Designing a nanobody against a bacterial acyltransferase domain

How can a protein grip a largely oily surface that also carries positive charges? The target, a bacterial phospholipid/glycerol acyltransferase domain-containing protein, presents helices and loops in which aromatic and aliphatic side chains lie alongside lysine and arginine. A partner must cover the nonpolar groups without stranding polar ones away from water.

Target sequence: MWVYLLQKLSWIILTPLFKFFLHLKISGQKNFNLVKQKQFFIIANHISYLDPFLVSATVPFFKFLKMDFRYMTKAYWFKIYPIIKFLGAYPLKRKQKTLEKTLAETEKFIEKGKQMLIFPEGTIPKQGERLPVRQGIAYLAKKYNLPILPIALKGSDRINGEKSVDIKKIFSRKYSVSVKIGKPFYYNDVADNNMDYHSVAYKIMEQVRMIL

Starting binder, a 125-residue nanobody: QVQLVESGGGSVQAGGSLRLSCVASGDTSNIVVEGWFRQAPGKEREGVAALIIVFGLTYYADSVKGRFTVSLDNAKNTVYLQMNSLKPEDTALYYCAAVAYELGEDQDLEPYMYWGQGTQVTVSA

Predicted starting complex, target first:
Amino acid sequence: MWVYLLQKLSWIILTPLFKFFLHLKISGQKNFNLVKQKQFFIIANHISYLDPFLVSATVPFFKFLKMDFRYMTKAYWFKIYPIIKFLGAYPLKRKQKTLEKTLAETEKFIEKGKQMLIFPEGTIPKQGERLPVRQGIAYLAKKYNLPILPIALKGSDRINGEKSVDIKKIFSRKYSVSVKIGKPFYYNDVADNNMDYHSVAYKIMEQVRMIL
Amino acid sequence: QVQLVESGGGSVQAGGSLRLSCVASGDTSNIVVEGWFRQAPGKEREGVAALIIVFGLTYYADSVKGRFTVSLDNAKNTVYLQMNSLKPEDTALYYCAAVAYELGEDQDLEPYMYWGQGTQVTVSA
């Protein structure tokens, strides 16, 4: 599939640019070796329009060659930036009756063996805002029992403009971005039998927040 | 591994010109982006110009657009910064920097940032 090829090309082009312009620092990259299964979830906080590409840049290249990942985004962005569907984005379906129907496209990709990048907060917070955590990650984690790799993004919010990244801030080289990869975990590492999906989702997101 | 050596700095009167050179040696075919930074006394280091080699794309800080030009001589592995219409506020220590792919631990491909030692540019009023 050419989504796979464009993801690899984007890694090759963007990772040195992130290093050069954003002083990209990656820590915990060896934790990718702790994920033994080919398929896994990545969860991250979401603070910048660049976050899917920053997460991709943290993956060691030869491991990234073995990946073909997908991430959900708002349908609105496909009209503005149609190229994102060729980089692994797929649209959020809104106003569904059940969590299962809301996540139906996500589950199709999981069943095809794709790696999933999930932002449990669902959207980029405004300055200083703390967003609620959506319960979809708890449902998926329980159902599929795949390893979950937490990734924390820091600093990329500072290069946001009003509706996209601010290119002048990037080229100024005044802003640094760091990404920390935590240790993988499973649903049962953070959940017990009496927790609902909402409570488990917060425990899952805590794994990202505690490595910030 | 890549090594970067700058040259061409010096003193010049306002309105004058200088040409900085950055000679790259080592595994130079692995360089993806190369550029110039400067640090004026009492100020933070800032980006001046960059060349994204794979696309031939150039970028300039607003303060130098139209006055500075970055270029590449592939045969000599040298990136130039042509500085025209120099102003006293261009006085700074100028650094060449590059990002190149290297094989890191585990024999995986990693982008790595290299810096030169810097060359002084002084512009008199």

The structures and changes in binding described here are all computed, and none has been measured. Residues are numbered sequentially along each chain, not by an antibody scheme. Each round edits the template, meaning the best design so far, and CDR1 to CDR3 are the binder's three variable loops.

Round 1. What consequence do p.Val33Asn, p.Tyr59Asp and p.Ala98Arg have for binding? Result: Predicted binding becomes much weaker. In CDR1, Val33 lies against target Leu17 and Phe20, whereas asparagine keeps only Phe20. In CDR2, Asp59 retains target Phe171 and adds a salt bridge to target Arg173. In CDR3, Arg98 loses alanine's faint touch on target Phe20. Binder Asp108 gains a hydrogen bond to the backbone of target Lys63. The polar gains may fail to repay the lost nonpolar contact, but no edit is isolated.

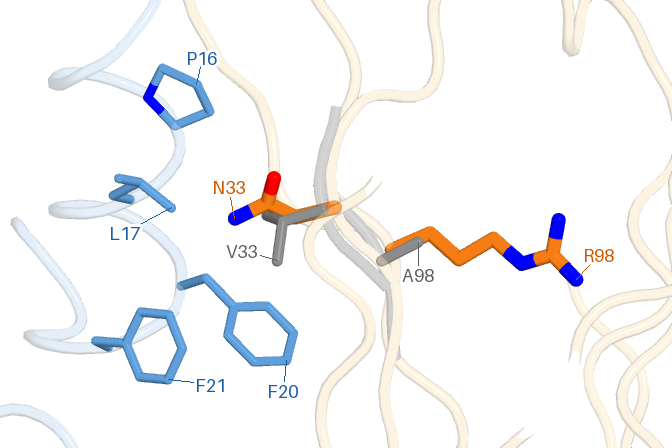
The edits p.Val33Asn and p.Ala98Arg, with old side chains in gray, new ones in orange and target Pro16, Leu17, Phe20 and Phe21 in blue. The close-ups each come from a single predicted structure, whose polar contacts are dashed; a bond that most other predictions lack is treated as absent in the text.

Round 2. How would you rate p.Phe55Tyr, p.Tyr59Ile and p.Asp108Val as a modification? Result: Very harmful to predicted binding. In the template, CDR2 residues Phe55 and Tyr59 meet target Ile13 and Phe171, respectively. Asp108 in CDR3 rests against target Pro60, Phe61 and Phe62 and hydrogen-bonds to the backbone of both phenylalanines. A valine side chain cannot make such bonds, which may contribute, but the variant has no reliable placement from which to read new contacts.

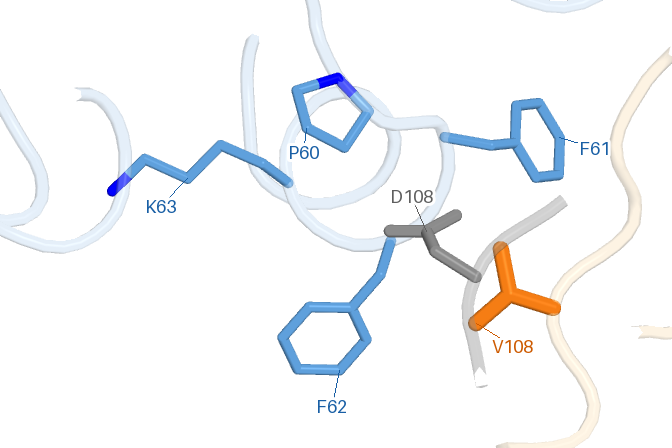
The edit p.Asp108Val beside target Pro60, Phe61, Phe62 and Lys63.

Round 3. Could you check whether p.Asp108Tyr gives the target a stronger partner than the template? Result: No, a far weaker one is predicted. This edit alone leaves the binder's position uncertain. Aspartate's compact carboxylate is well suited to accepting backbone hydrogen bonds, and a long aromatic side chain probably cannot reproduce that arrangement at target Phe61 and Phe62.

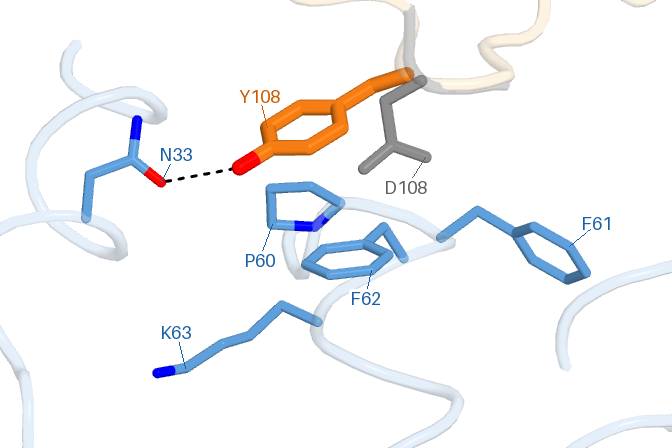
The edit p.Asp108Tyr with target Asn33 and Pro60 through Lys63.

Round 4. What happens to binding when the binder carries p.Val99Met, p.Asp108Trp and p.Met113Glu? Result: Binding is expected to deteriorate sharply. In the template's CDR3, Val99 and Met113 both lean on target Lys19 and Phe20, and Val99 also reaches target Pro16. No dependable complex emerges for the variant. Crowding at 99, a charge beside an aromatic ring at 113 and removal of the Asp108 carboxylate are all plausible costs.

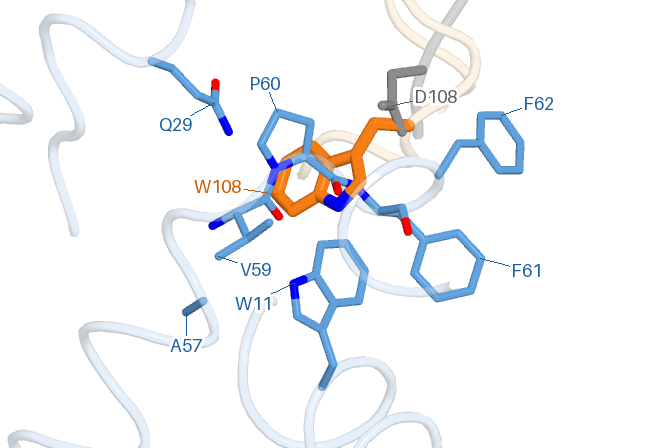
The edit p.Asp108Trp, overlaid on the template's pose, near target Trp11, Pro60, Phe61 and Phe62.

Round 5. How do p.Glu34Val, p.Ala50Phe and p.Tyr59Leu affect binding? Result: Modelled binding becomes much weaker. Binder Glu34 only grazes target Phe20, Ala50 in CDR2 sits against target Phe20 and Phe21, and Tyr59 meets target Phe171. The new contacts are uncertain. A phenyl ring may not fit where a methyl group already reaches two target rings, although the other edits could share the blame.

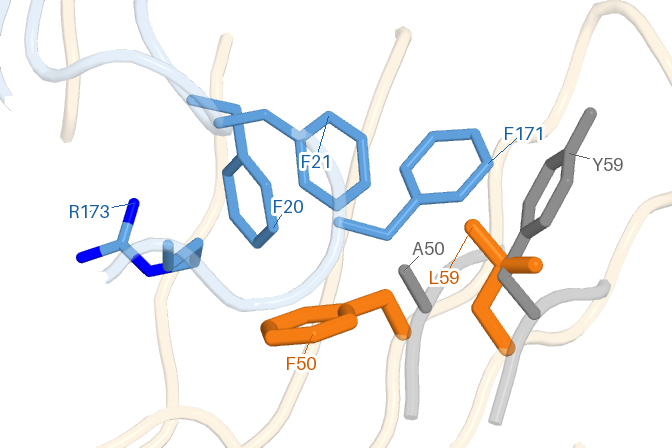
The edits p.Ala50Phe and p.Tyr59Leu with target Phe20, Phe21, Phe171 and Arg173.

Round 6. How does the combination of p.Ile52Phe, p.Tyr59Arg and p.Leu109Ala rate? Result: Severely harmful, by prediction. Three nonpolar contacts are altered at once: binder Ile52 with target Leu17, binder Tyr59 with target Phe171, and binder Leu109 with target Phe61. The first side chain grows, the second becomes charged and the third shrinks. Any of these could spoil the fit, and the model offers no trustworthy arrangement to distinguish them.

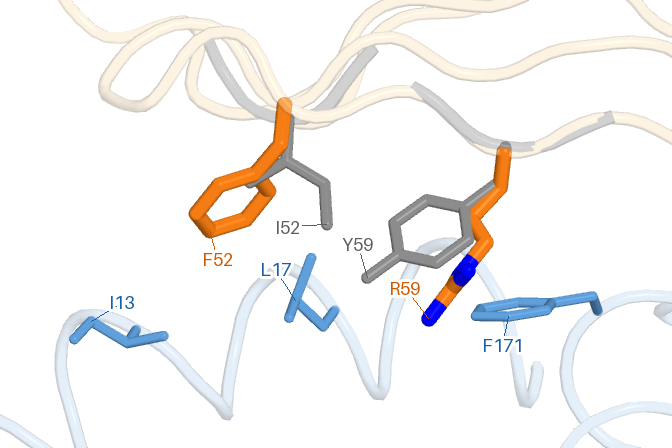
The edits p.Ile52Phe and p.Tyr59Arg, overlaid on the template's pose, with target Ile13, Leu17 and Phe171.

Round 7. Does p.Leu109Met give the target a stronger partner than the template? Result: No, a weaker one is predicted. This CDR3 residue contacts target Phe61 both before and after, so the contacts alone do not explain the decline. Branched leucine may fit the ring more closely, or flexible methionine may cost more to hold still.

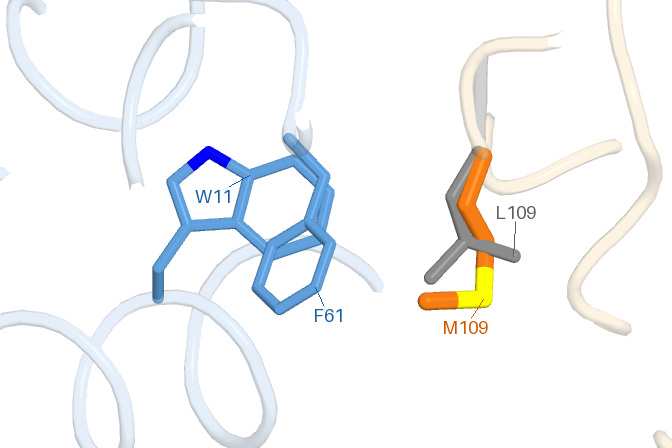
The edit p.Leu109Met beside target Trp11 and Phe61.

Round 8. What happens when the binder carries p.Gly35His? Result: Predicted binding deteriorates greatly. Gly35 in CDR1 makes only glancing contact with target Phe20, yet with histidine the binder cannot be placed with confidence. Glycine's value here may be the room it leaves, since an added ring could crowd either the target or the nanobody's own neighbouring residues.

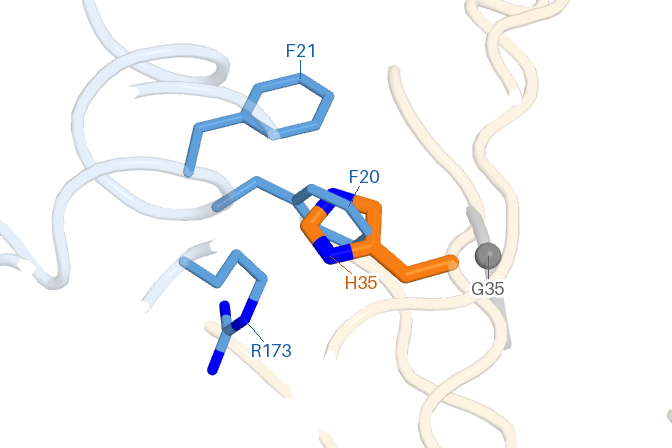
The edit p.Gly35His, overlaid on the template's pose, near target Phe20, Phe21 and Arg173.

Round 9. What consequence does p.Ala50Asn have? Result: Computed binding becomes far weaker. Alanine's methyl group nestles against target Phe20 and Phe21, while the asparagine variant has no well-defined position on the target. An amide is both larger and costlier to remove from water. Together with round 5, this suggests that binder position 50 suits a small nonpolar residue.

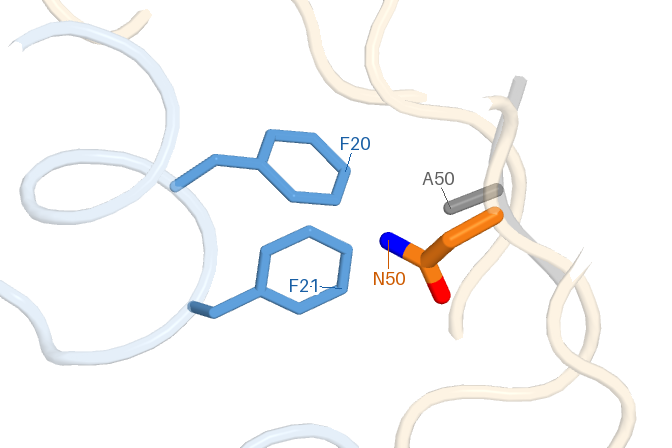
The edit p.Ala50Asn, overlaid on the template's pose, with target Phe20 and Phe21.

Round 10. How would you rate p.Val33Ala, p.Phe55Tyr and p.Pro111Leu together? Result: They are predicted to be very harmful. Binder Val33 covers target Leu17 and Phe20, Phe55 touches target Ile13, and Pro111 in CDR3 lies on target Thr15 and Pro16. The variant's geometry is unresolved. Trimming valine could leave a gap, tyrosine adds polarity and replacing proline could loosen the loop, but these effects cannot be separated here.

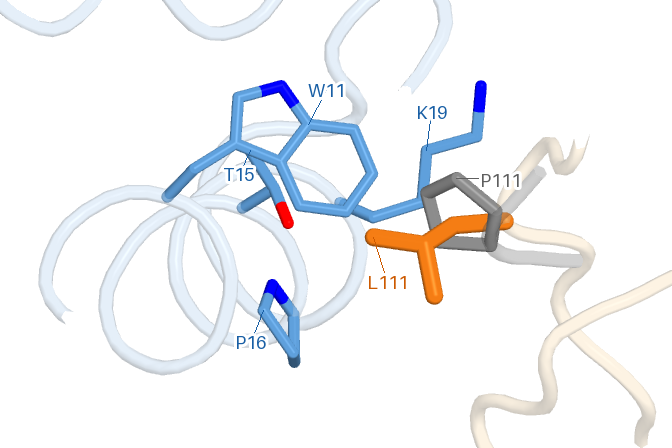
The edit p.Pro111Leu with target Trp11, Thr15, Pro16 and Lys19.

Round 11. Do p.Val32Leu, p.Tyr59Asn and p.Val99Leu make a stronger partner than the template? Result: No, a much weaker one is expected. Both binder valines touch target Pro16, and Val99 also meets target Lys19 and Phe20. Enlarging both may overfill that space, while asparagine at 59 offers target Phe171 little nonpolar surface. These remain inferences, as no convincing docking is found.

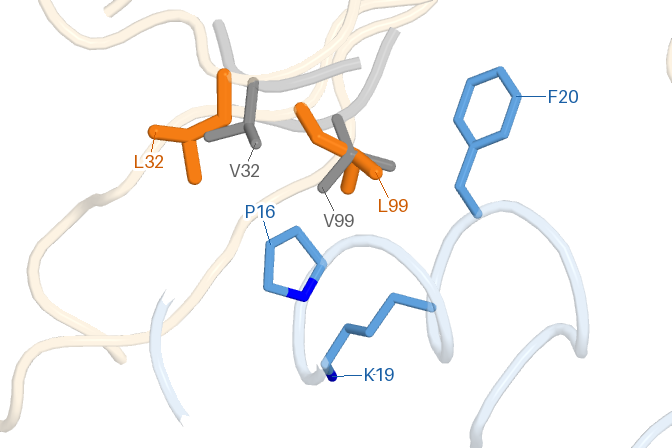
The edits p.Val99Leu and p.Val32Leu around target Pro16, Lys19 and Phe20.

Round 12. What happens to binding with p.Val32Met? Result: Predicted binding improves, and the edit is carried into the template. This CDR1 position rests on target Pro16 with either side chain, so no new partner for it explains the gain. Methionine is longer and unbranched, and it may settle more snugly over the proline ring.

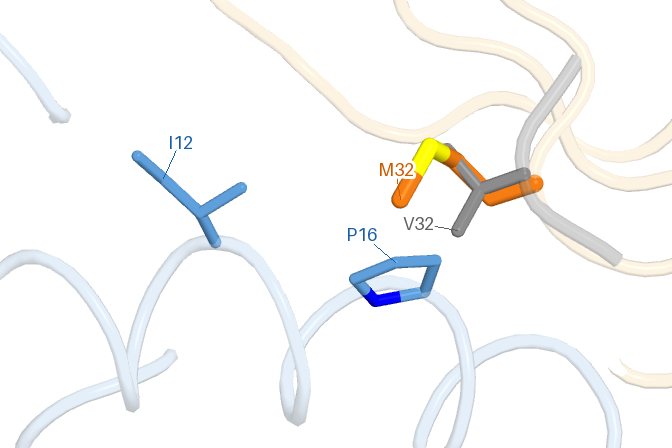
The edit p.Val32Met beside target Ile12 and Pro16.

Round 13. What effect do p.Tyr59Gly, p.Tyr101Val and p.Leu109Arg have? Result: Modelled binding becomes much weaker. Tyr101 in CDR3 spans target Trp11, Ile12 and Pro16 and hydrogen-bonds to the Ile12 backbone. Valine has neither its reach nor its hydroxyl. Glycine at 59 removes the side chain facing target Phe171, and arginine at 109 brings charge toward target Phe61. Each could hurt, though the resulting complex is too uncertain to inspect.

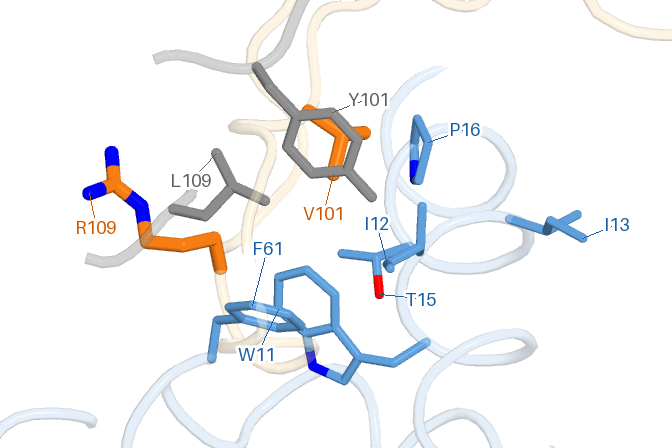
The edits p.Tyr101Val and p.Leu109Arg, overlaid on the template's pose, with target Trp11, Ile12, Pro16 and Phe61.

Round 14. How does p.Gln107Leu rate as a modification? Result: Very harmful to computed binding. Glutamine and leucine at this CDR3 position both merely brush target Phe62, so the contacts leave the large loss unexplained. An effect on the loop that presents neighbouring binder Asp108 is one possibility.

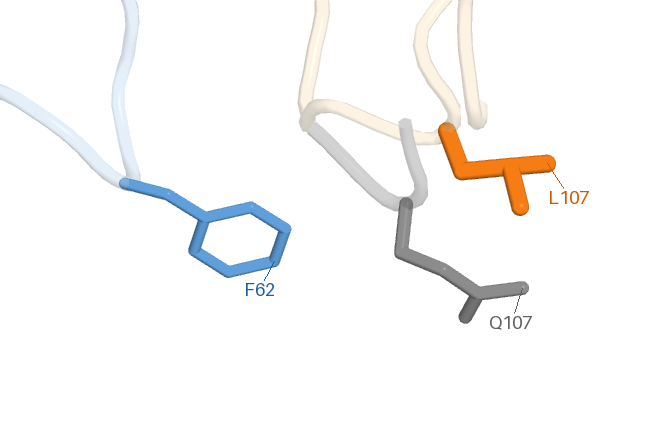
The edit p.Gln107Leu near target Phe62.

Round 15. Could you check whether p.Phe55Tyr alone makes a stronger partner than the template? Result: No, a far weaker one is predicted. Either ring touches target Ile13, but binder Val33 loses a contact with target Phe21 that the current template has. The added hydroxyl may be poorly accommodated and shift the nearby packing. This edit could therefore have contributed in rounds 2 and 10.

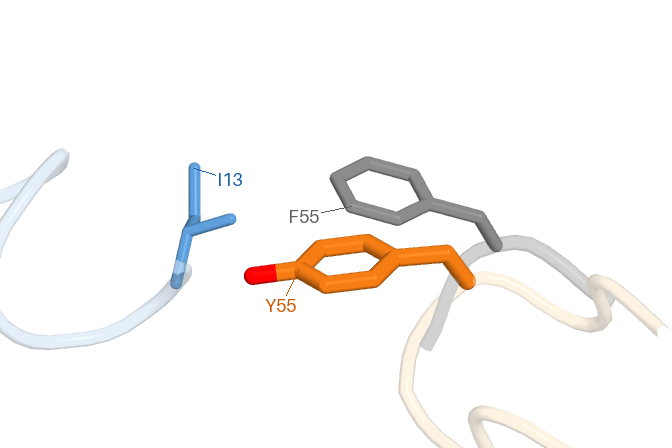
The edit p.Phe55Tyr beside target Ile13.

Round 16. What happens when the binder carries p.Tyr59Ile, p.Leu103Ile and p.Gln107Gly? Result: Binding is predicted to improve, and all three edits join the template. Binder Ile59 keeps target Phe171 and adds target Phe21. Position 103 still has no lasting contact, and 107 still only skims target Phe62. In the binder's framework, the Trp36 and Ala49 backbones gain hydrogen bonds to target Arg173, Phe37 gains target His23, and Trp115 loses its contact with Arg173. Isoleucine may let the surfaces sit closer, but the credit belongs to the set: with other companions, it fared badly in round 2.

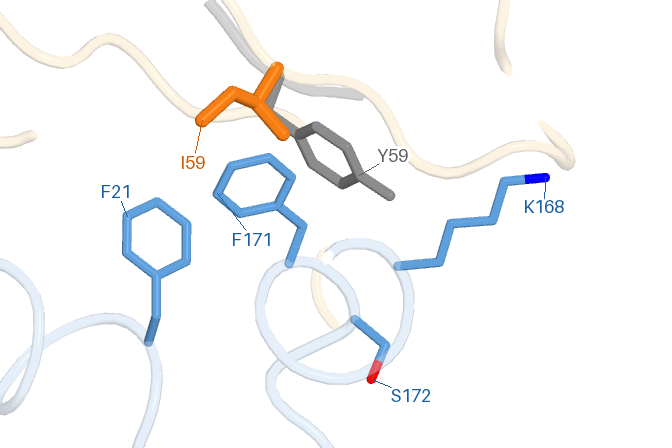
The edit p.Tyr59Ile with target Phe21, Lys168, Phe171 and Ser172.

Round 17. What consequence does p.Pro111Asp have? Result: Predicted binding becomes weaker. Binder Pro111 lies on target Thr15 in this template, whereas aspartate lies against target Lys19. Despite the opposite charges, no salt bridge appears. The exchange probably gives up proline's rigidity and nonpolar surface for little in return.

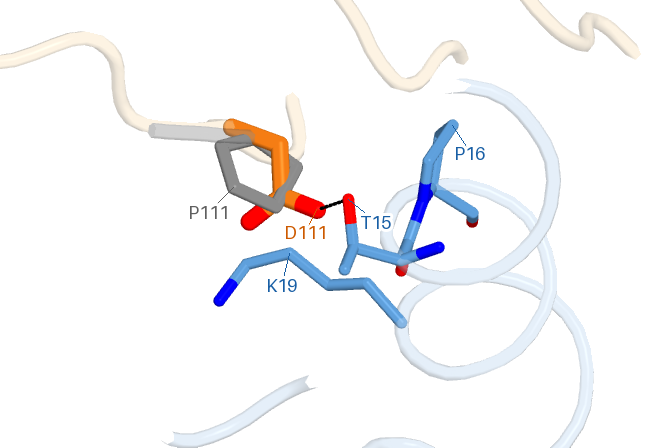
The edit p.Pro111Asp with target Thr15, Pro16 and Lys19.

Round 18. How would you rate p.Ile59Arg, p.Tyr101Asn and p.Leu109Thr? Result: Harmful to predicted binding. The binder docks differently, with its residue 59 leaving target Phe21 and Phe171 for target Trp11, Ile12 and Phe61. Binder Asn101 loses tyrosine's contacts and hydrogen bond and meets target Met1, which Thr109 also grazes after leaving target Phe61. Making three packing residues more polar probably removes support for the earlier orientation.

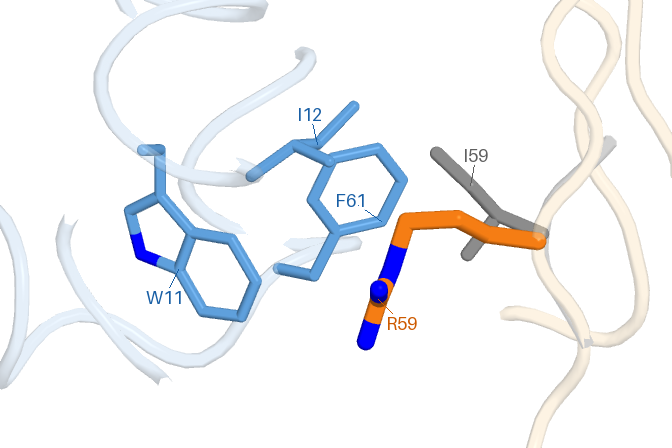
The edit p.Ile59Arg, with the template overlaid on the variant's pose, near target Trp11, Ile12 and Phe61.

The best design comes from round 16 and carries p.Val32Met, p.Tyr59Ile, p.Leu103Ile and p.Gln107Gly. It is predicted to bind far better than the starting nanobody, and its interface is modelled with confidence.

Final sequence: QVQLVESGGGSVQAGGSLRLSCVASGDTSNIMVEGWFRQAPGKEREGVAALIIVFGLTIYADSVKGRFTVSLDNAKNTVYLQMNSLKPEDTALYYCAAVAYEIGEDGDLEPYMYWGQGTQVTVSA

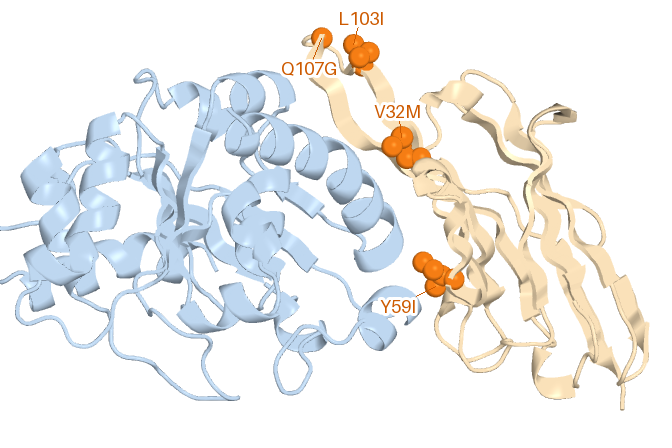
The whole final complex, with the target in pale blue, the binder in pale orange and side chains that differ from the start as orange spheres.

What does this target want from a binder? The predictions favor a closely fitted nonpolar surface over target Ile13, Pro16, Leu17, Phe20, Phe21 and Phe171. The binder supplies it through flexible Met32 and Met113, branched Val33, Ile52, Ile59 and Val99, and aromatic Phe37 and Phe55, while Gly35 and Ala50 stay small. Binder Leu109 covers target Phe61, and Pro111 meets target Thr15.

The favored polar contacts mostly involve a backbone. Binder Asp108 bonds to the main chain of target Phe61 and Phe62, and Tyr101 to that of target Ile12, while the binder's framework backbone engages target Ser172 and Arg173. Binder Asp62 adds a salt bridge to target Lys168.

Single edits give the clearest predicted warnings: avoid histidine at 35, asparagine at 50, tyrosine at 55 or 108, leucine at 107, methionine at 109 and aspartate at 111. Preferences at most other positions rest on grouped edits or modelled contacts and are less certain. Overall, the predictions favor refining the nonpolar fit while preserving the backbone hydrogen bonds, and they give no support to adding charge simply because an opposite charge lies nearby.